# Substitutions at the interface of a minibinder and a Thermoplasma phosphatase

The starting design was a 65-residue minibinder that set two helices and their connecting loop against the probable D-glycero-D-manno-heptose-1,7-bisphosphate 7-phosphatase of Thermoplasma volcanium. All structures and changes in binding were computed, not measured.

Target sequence: MKTLFIDRDGTINKDCPYCHNPSDLFIYPDAVDLLQRYQDDGFRIIIVTNQSGIGRGYFTESQFKEFSDFMNDKLKENGIVISAIYYCPHKPEDSCNCRKPETGLFSEVLEDYKVDIPSSIVVGDRNEIDGEFARRIKLPFRLLRH

Starting design: RFESREELEEMLRIGRRYFKLYTEEQLRGYYEELGERVGDDEEMRRLLERVKREVLAEHRRYKAQ

Co-folded model of the target and the binder:
Amino acid sequence: MKTLFIDRDGTINKDCPYCHNPSDLFIYPDAVDLLQRYQDDGFRIIIVTNQSGIGRGYFTESQFKEFSDFMNDKLKENGIVISAIYYCPHKPEDSCNCRKPETGLFSEVLEDYKVDIPSSIVVGDRNEIDGEFARRIKLPFRLLRH
Amino acid sequence: RFESREELEEMLRIGRRYFKLYTEEQLRGYYEELGERVGDDEEMRRLLERVKREVLAEHRRYKAQ
């Protein structure tokens, strides 16, 4: 299945460093439109996000999941389905293999999903993180900035 | 700054299409941010204010259901 790999904070929702309360959520209208257009074109939507706030102790994995569920429910109210969220909980200094632009989260997706790689794409708001991630996994990259 | 009137029109269309995702406060904030990008262009300002008024009215009717 062709797949949209999309960043969350700063791409789908307004970036709010270490925010985790549902009341902090603002989904960008142009991001919603982009998600709708890809879904209408037969793409599965998978979020791939760095969440160092977990590793830094600013919020828990449970709080992250609650915020994520709230966002996904809001998108579903407008007919947009997020198939999965893959995230890296580590601090940059942890030197893990899953913090973008490292490719570990993509490998995890491939273990769980049959991806039509030639037809898939990466969307994000930062060339040096999301664009480099896309380059390393050899997918096209589309920049979405707000 | 918008590069063209067409860019503003697209952002207004998108906000109108997806207004159900937002609270009234969030919609007002969205239109305020667009207004900052419009600057001193009177024609664009009139368009923005008209669409904002229409969408907020539609939003209130939706919430009253």

On the binder's first helix, M11, I14, Y18 and L21 covered a helical surface formed by target residues P29, D30, V32, D33, K74 and N78. Nearby, binder E10 and R13 formed salt bridges with target R37 and D33, respectively. Y22 in the binder's loop and Q26 and Y30 in its second helix met the target's L25 to P29 stretch, while binder E33 paired with target K14.

Each step modified the best design so far, and only steps that improved on it were carried forward.

## 1. R13E

With R13E, the binder was predicted to rank alongside the starting design. Arginine had paired with target D33 while lying near the positive R37, whereas glutamate made no lasting contact. Binder E10 also lost its bridge to R37, but binder R17 took over the pairing with D33, which may have compensated.

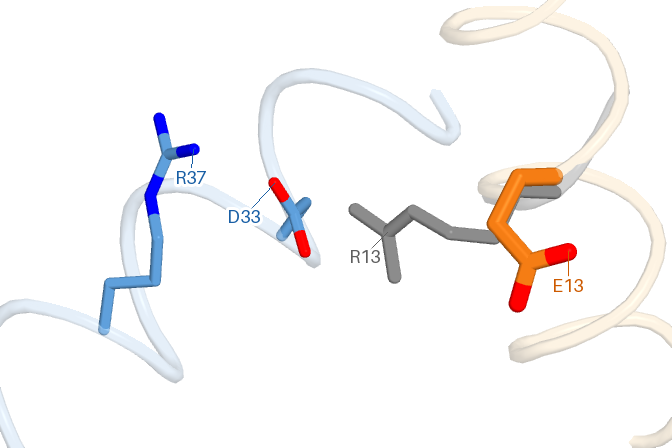
R13E near target D33 and R37, with the old side chain in gray, the new one in orange and target residues in blue. Here and below, any dashes link polar atoms that lie close in one sampled model; the discussion ignores those that don't recur across predictions.

## 2. R13E and F19W

The model indicated that R13E with F19W greatly weakened the interface. The salt bridges of binder positions 10 and 13 disappeared again, and neither phenylalanine nor tryptophan at position 19 made steady contact with the target. Since R13E alone had been tolerated, the tryptophan or the combination was implicated. The larger ring may have disturbed the binder's own packing, but the contacts did not explain so large a loss.

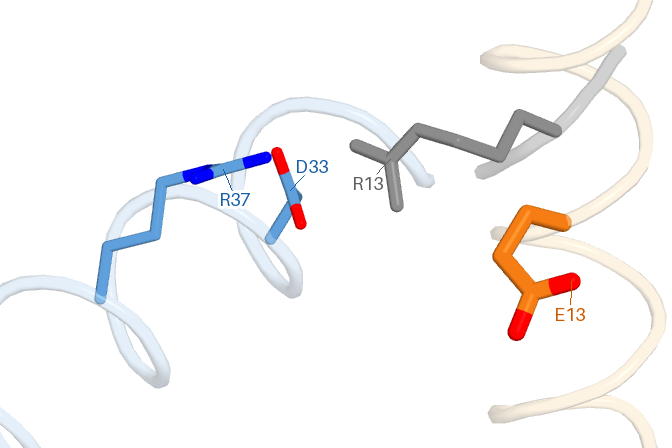
R13E with target D33 and R37.

## 3. L21Q

With L21Q introduced, the predicted affinity held steady. Leucine, late in the first helix, had rested against target V32, K74 and N78. Glutamine exchanged that packing for a hydrogen bond to N78, and binder Y18 gained one to target Q36. This partly polar patch apparently accepted an amide about as well as a hydrocarbon.

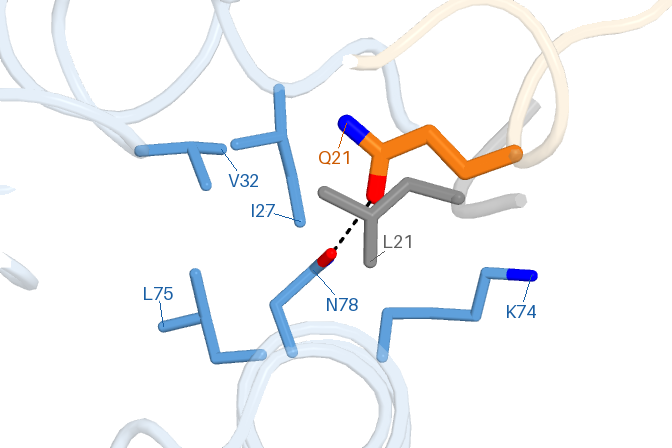
L21Q among target I27, V32, K74, L75 and N78.

## 4. Y18K

With Y18K, the binder likely ranked far below the starting design. Tyrosine had reached from the first helix to target V32, D33 and N78, with a hydrogen bond to D33. The lysine variant could not be placed reliably on the target, so its contacts were unknown. A positive charge near D33 seemed a poor replacement for the ring's broad surface.

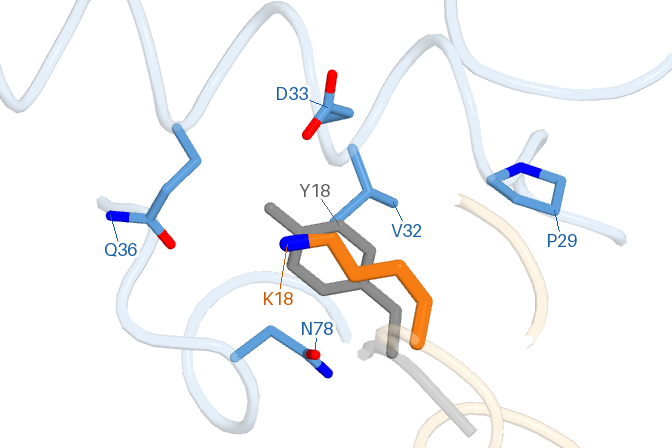
The site of Y18K, with target P29, V32, D33, Q36 and N78.

## 5. I14K

In the model, I14K left the strength of the interface intact. Lysine preserved isoleucine's packing against target P29, D30 and D33, presumably through its long hydrocarbon stem, and added a salt bridge to D33. Binder R17 also paired with D33, but binder E10 and R13 lost their bridges. The charge pairs appeared to have been redistributed without net benefit.

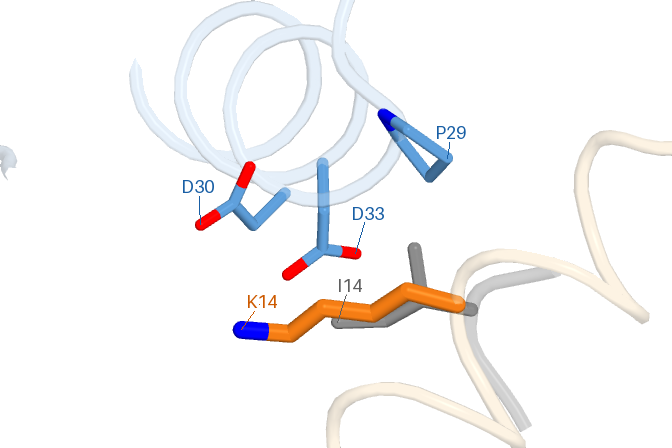
I14K beside target P29, D30 and D33.

## 6. Y18Q

Once Y18Q was introduced, the computed affinity fell. Glutamine lay against target P29 and V32 and formed a hydrogen bond to the P29 backbone, but gave up tyrosine's contacts with D33 and N78. The new bond apparently could not make up for the surface that the ring had covered.

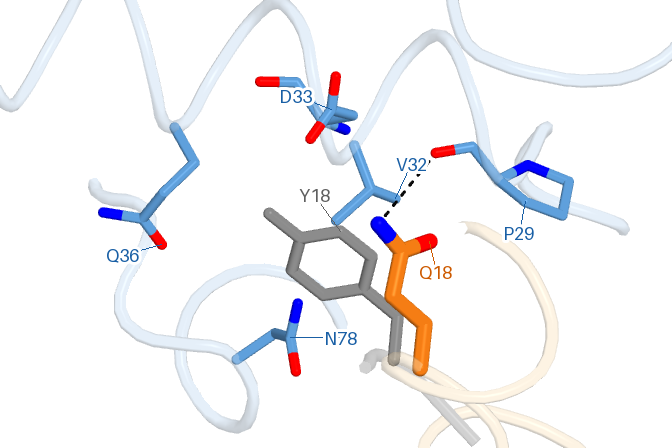
Y18Q with target P29, V32, D33, Q36 and N78.

## 7. R13W and Y30M

With R13W and Y30M, the binder was expected to rank below the starting design. Tryptophan only grazed target D33, where arginine had made a salt bridge. On the second helix, methionine settled against target F26 in place of tyrosine's contact with P29. Aromatic rings often pack well against proline, so that loss was a plausible cost, although neither substitution was tested alone.

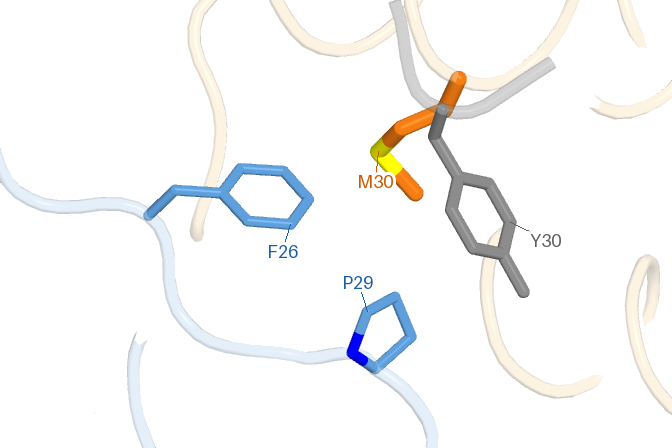
Y30M beside target F26 and P29.

## 8. I14H and Y18T

According to the model, I14H with Y18T weakened the interface. Histidine retained the contacts with target P29, D30 and D33 and added a hydrogen bond to D33. The short threonine reached only V32 of tyrosine's former target partners. Earlier results at position 18 made it the likelier cause, but the two effects were not separated.

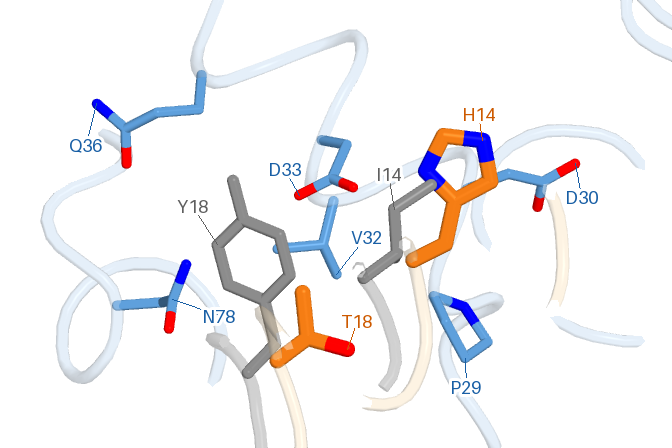
I14H and Y18T with target P29, D30, V32, D33, Q36 and N78.

## 9. Y18S

With Y18S in place, the predicted affinity fell sharply. Serine touched target V32 but no longer reached D33 or N78, and binder Y22 lost its packing against target I27. Serine has a hydroxyl, as tyrosine does, so the result suggested that this group was of little use without the ring's bulk and reach.

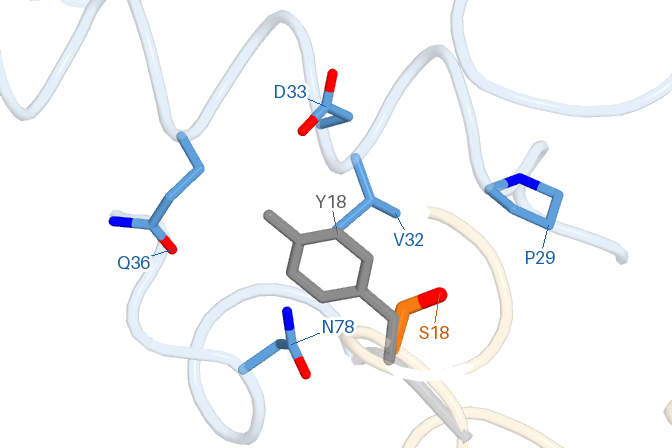
Y18S near target P29, V32, D33, Q36 and N78.

## 10. L21M

With L21M, the binder likely ranked above the starting design, and it became the best design so far. Methionine kept leucine's packing against target V32 and N78, while the contact with K74 became a backbone hydrogen bond. Binder Y18 ceased to touch N78. The flexible, unbranched side chain may have let the end of the helix settle more favorably while still covering the nonpolar V32.

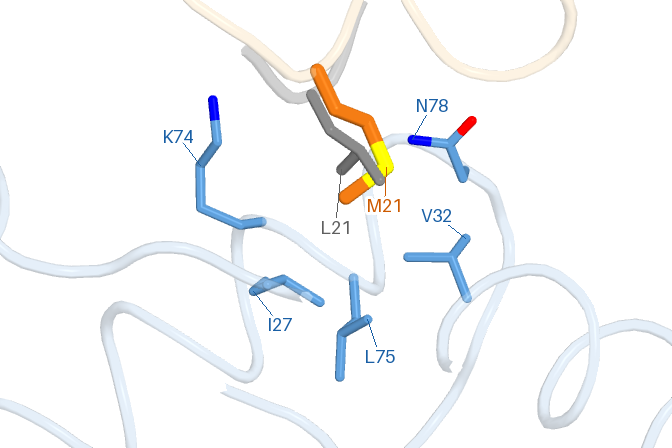
L21M among target I27, V32, K74, L75 and N78.

## 11. E33Y

The model suggested that E33Y weakened the interface relative to the L21M design. Glutamate on the second helix had formed a salt bridge with K14 in a target loop, whereas tyrosine merely brushed target H146. Binder M21 also lost its hydrogen bond to target K74, and binder Y30 its contact with target F26. Either the missing charge or the difficulty of fitting a rigid ring could have been responsible.

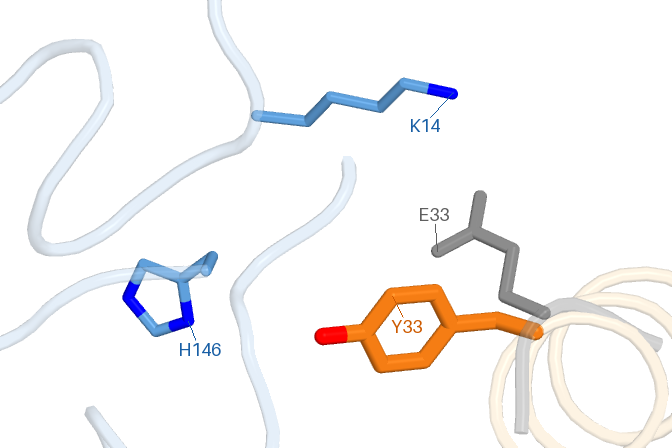
E33Y with target K14 and H146.

## 12. M11A and M21L

With M11A and M21L introduced, the modelled affinity dropped. Alanine at position 11 lost methionine's contact with target D30, as did the binder's neighboring I14. Leucine at position 21 resumed its original packing without the backbone hydrogen bond to target K74. Reversing the gain of step 10 probably contributed, which left the separate cost of alanine uncertain.

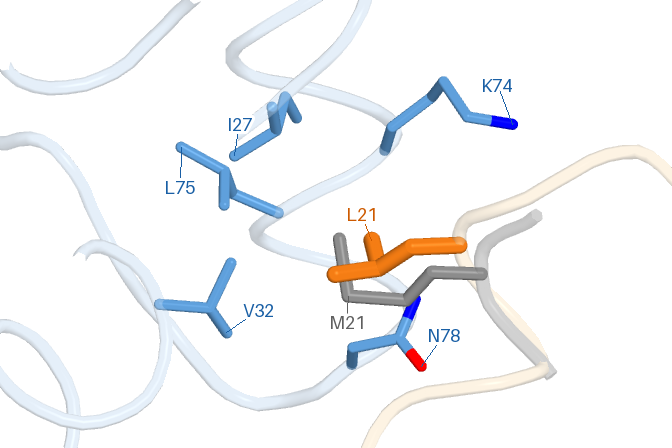
M21L among target I27, V32, K74, L75 and N78.

## 13. I14Y

With I14Y, the binder was predicted to rank level with the best design so far. Tyrosine lay over target P29, D30 and D33 just as isoleucine had, and no other contacts changed. Together with I14K, this suggested that position 14 tolerated quite different chemistries as long as the side chain covered that patch.

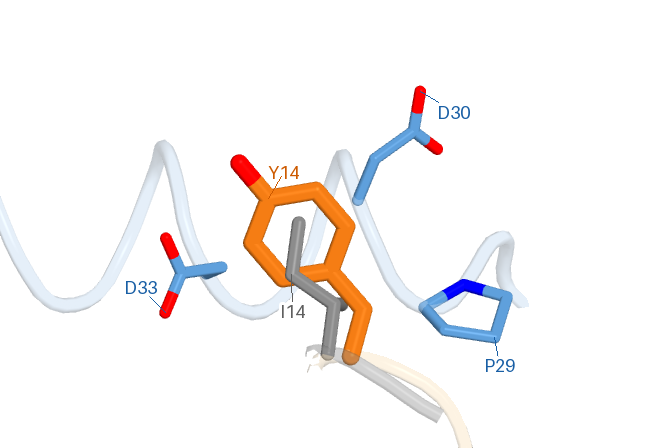
I14Y beside target P29, D30 and D33.

## 14. E33M

In the model, E33M left the interface about as strong as before. Methionine gave up the salt bridge to target K14 and made only glancing contact with target Y28, while binder M21 gained packing against target L75. The bridge therefore appeared dispensable, and the loss with E33Y more probably reflected tyrosine's shape or the accompanying shifts.

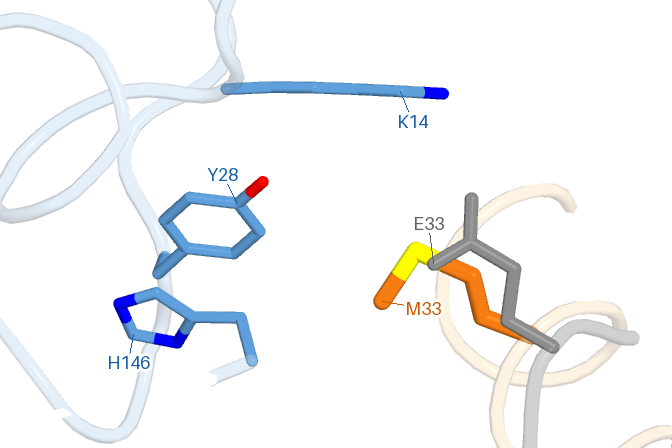
E33M with target K14, Y28 and H146.

## 15. M21G

After M21G was introduced, the predicted affinity declined. Glycine scarcely reached target K74 and lost both the hydrogen bond there and the packing against V32 and N78, although binder Y18 regained contact with N78. Leucine, glutamine and methionine had all fared better, suggesting that position 21 needed a side chain long enough to meet the target. Glycine may also have loosened the helix.

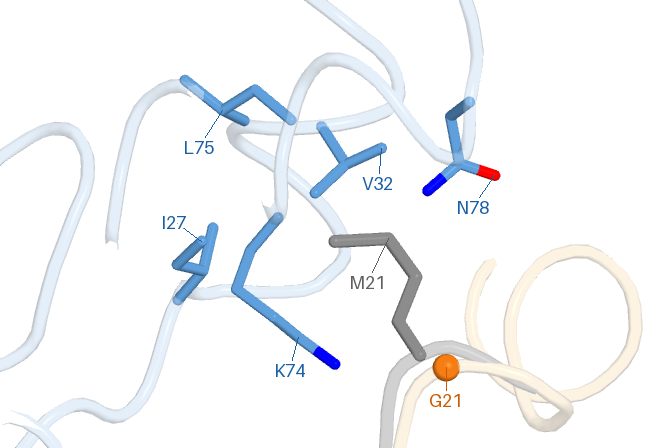
M21G near target I27, V32, K74, L75 and N78.

## 16. M11L

With M11L, the binder likely ranked slightly above the best design so far, and the substitution was carried forward with L21M. Both side chains rested against target D30, so the contacts offered no explanation. Leucine suits helices and has less flexibility to lose on binding, which might account for a small gain.

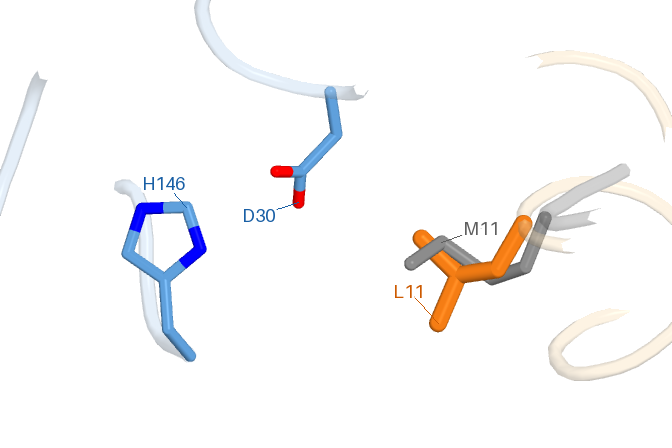
M11L with target D30 and H146.

## 17. G15V and E25A

The model indicated that G15V with E25A slightly strengthened the interface, and both were retained. Glycine in the first helix had hardly reached target P29, whereas valine packed against its nonpolar ring. Binder Y22 gained contact with target I27, and binder I14 lost contact with target D30. Position 25, in the second helix, had no lasting target contact before or after. The added packing made valine a plausible source of the gain, but its effect was not isolated.

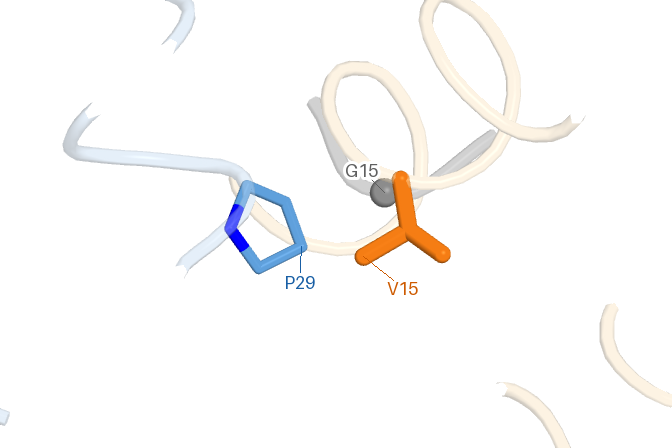
G15V beside target P29.

## 18. R1M and L11M

With R1M and L11M introduced, the computed affinity was essentially unchanged, and neither was kept. The binder's first residue made no steady target contact in either form, and methionine at position 11 touched target D30 as leucine had. Binder I14 regained D30, while binder E10 lost its bridge to target R37. The result was consistent with at most a weak preference for leucine at position 11.

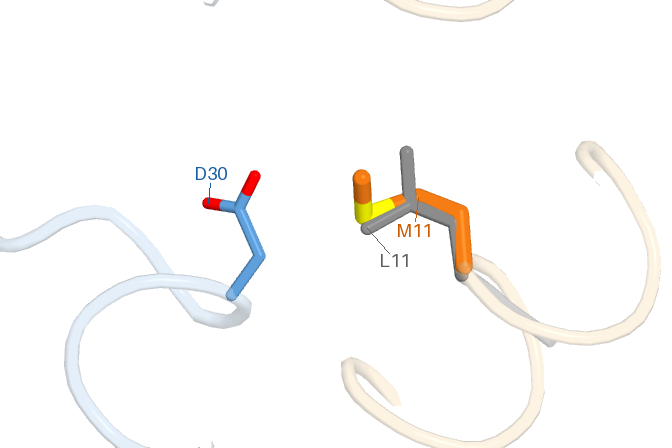
L11M beside target D30.

## The resulting design and the target's preferences

The best design overall carried M11L, G15V, L21M and E25A, and was predicted to rank far above the starting design.

Final sequence: RFESREELEELLRIVRRYFKMYTEAQLRGYYEELGERVGDDEEMRRLLERVKREVLAEHRRYKAQ

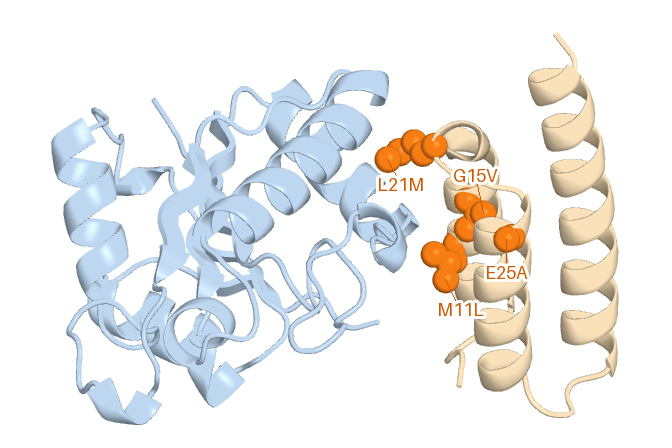
The final complex, with the target in pale blue, the binder in pale orange and the side chains changed by M11L, G15V, L21M and E25A as orange spheres.

The confidently predicted interface centered on target P29, V32, D33 and N78. The predictions favored tyrosine at binder position 18, where every design with a replacement fared worse. Its ring probably mattered more than its hydrogen bond to D33, which the final complex lacked. At position 21, methionine against V32 and N78 was preferred to leucine, which glutamine had matched. Smaller gains accompanied leucine at position 11, against target D30, and valine at position 15, against P29, the latter tested only with alanine at position 25.

Binder Y22, Q26 and Y30 held the target's L25 to P29 stretch through aromatic packing and hydrogen bonds to its backbone, although none was varied alone. Binder position 14 accepted isoleucine, lysine or tyrosine. Individual salt bridges seemed less important, since those at binder positions 13 and 33 could be lost without predicted cost and a new one at position 14 brought no gain.

Overall, the predictions favored close, largely nonpolar packing along the first helix, even beside the target's acidic residues. They disfavored small or flexible polar replacements for binder Y18, glycine at position 21, tyrosine at position 33, and the pairs R13E with F19W, R13W with Y30M, and M11A with M21L.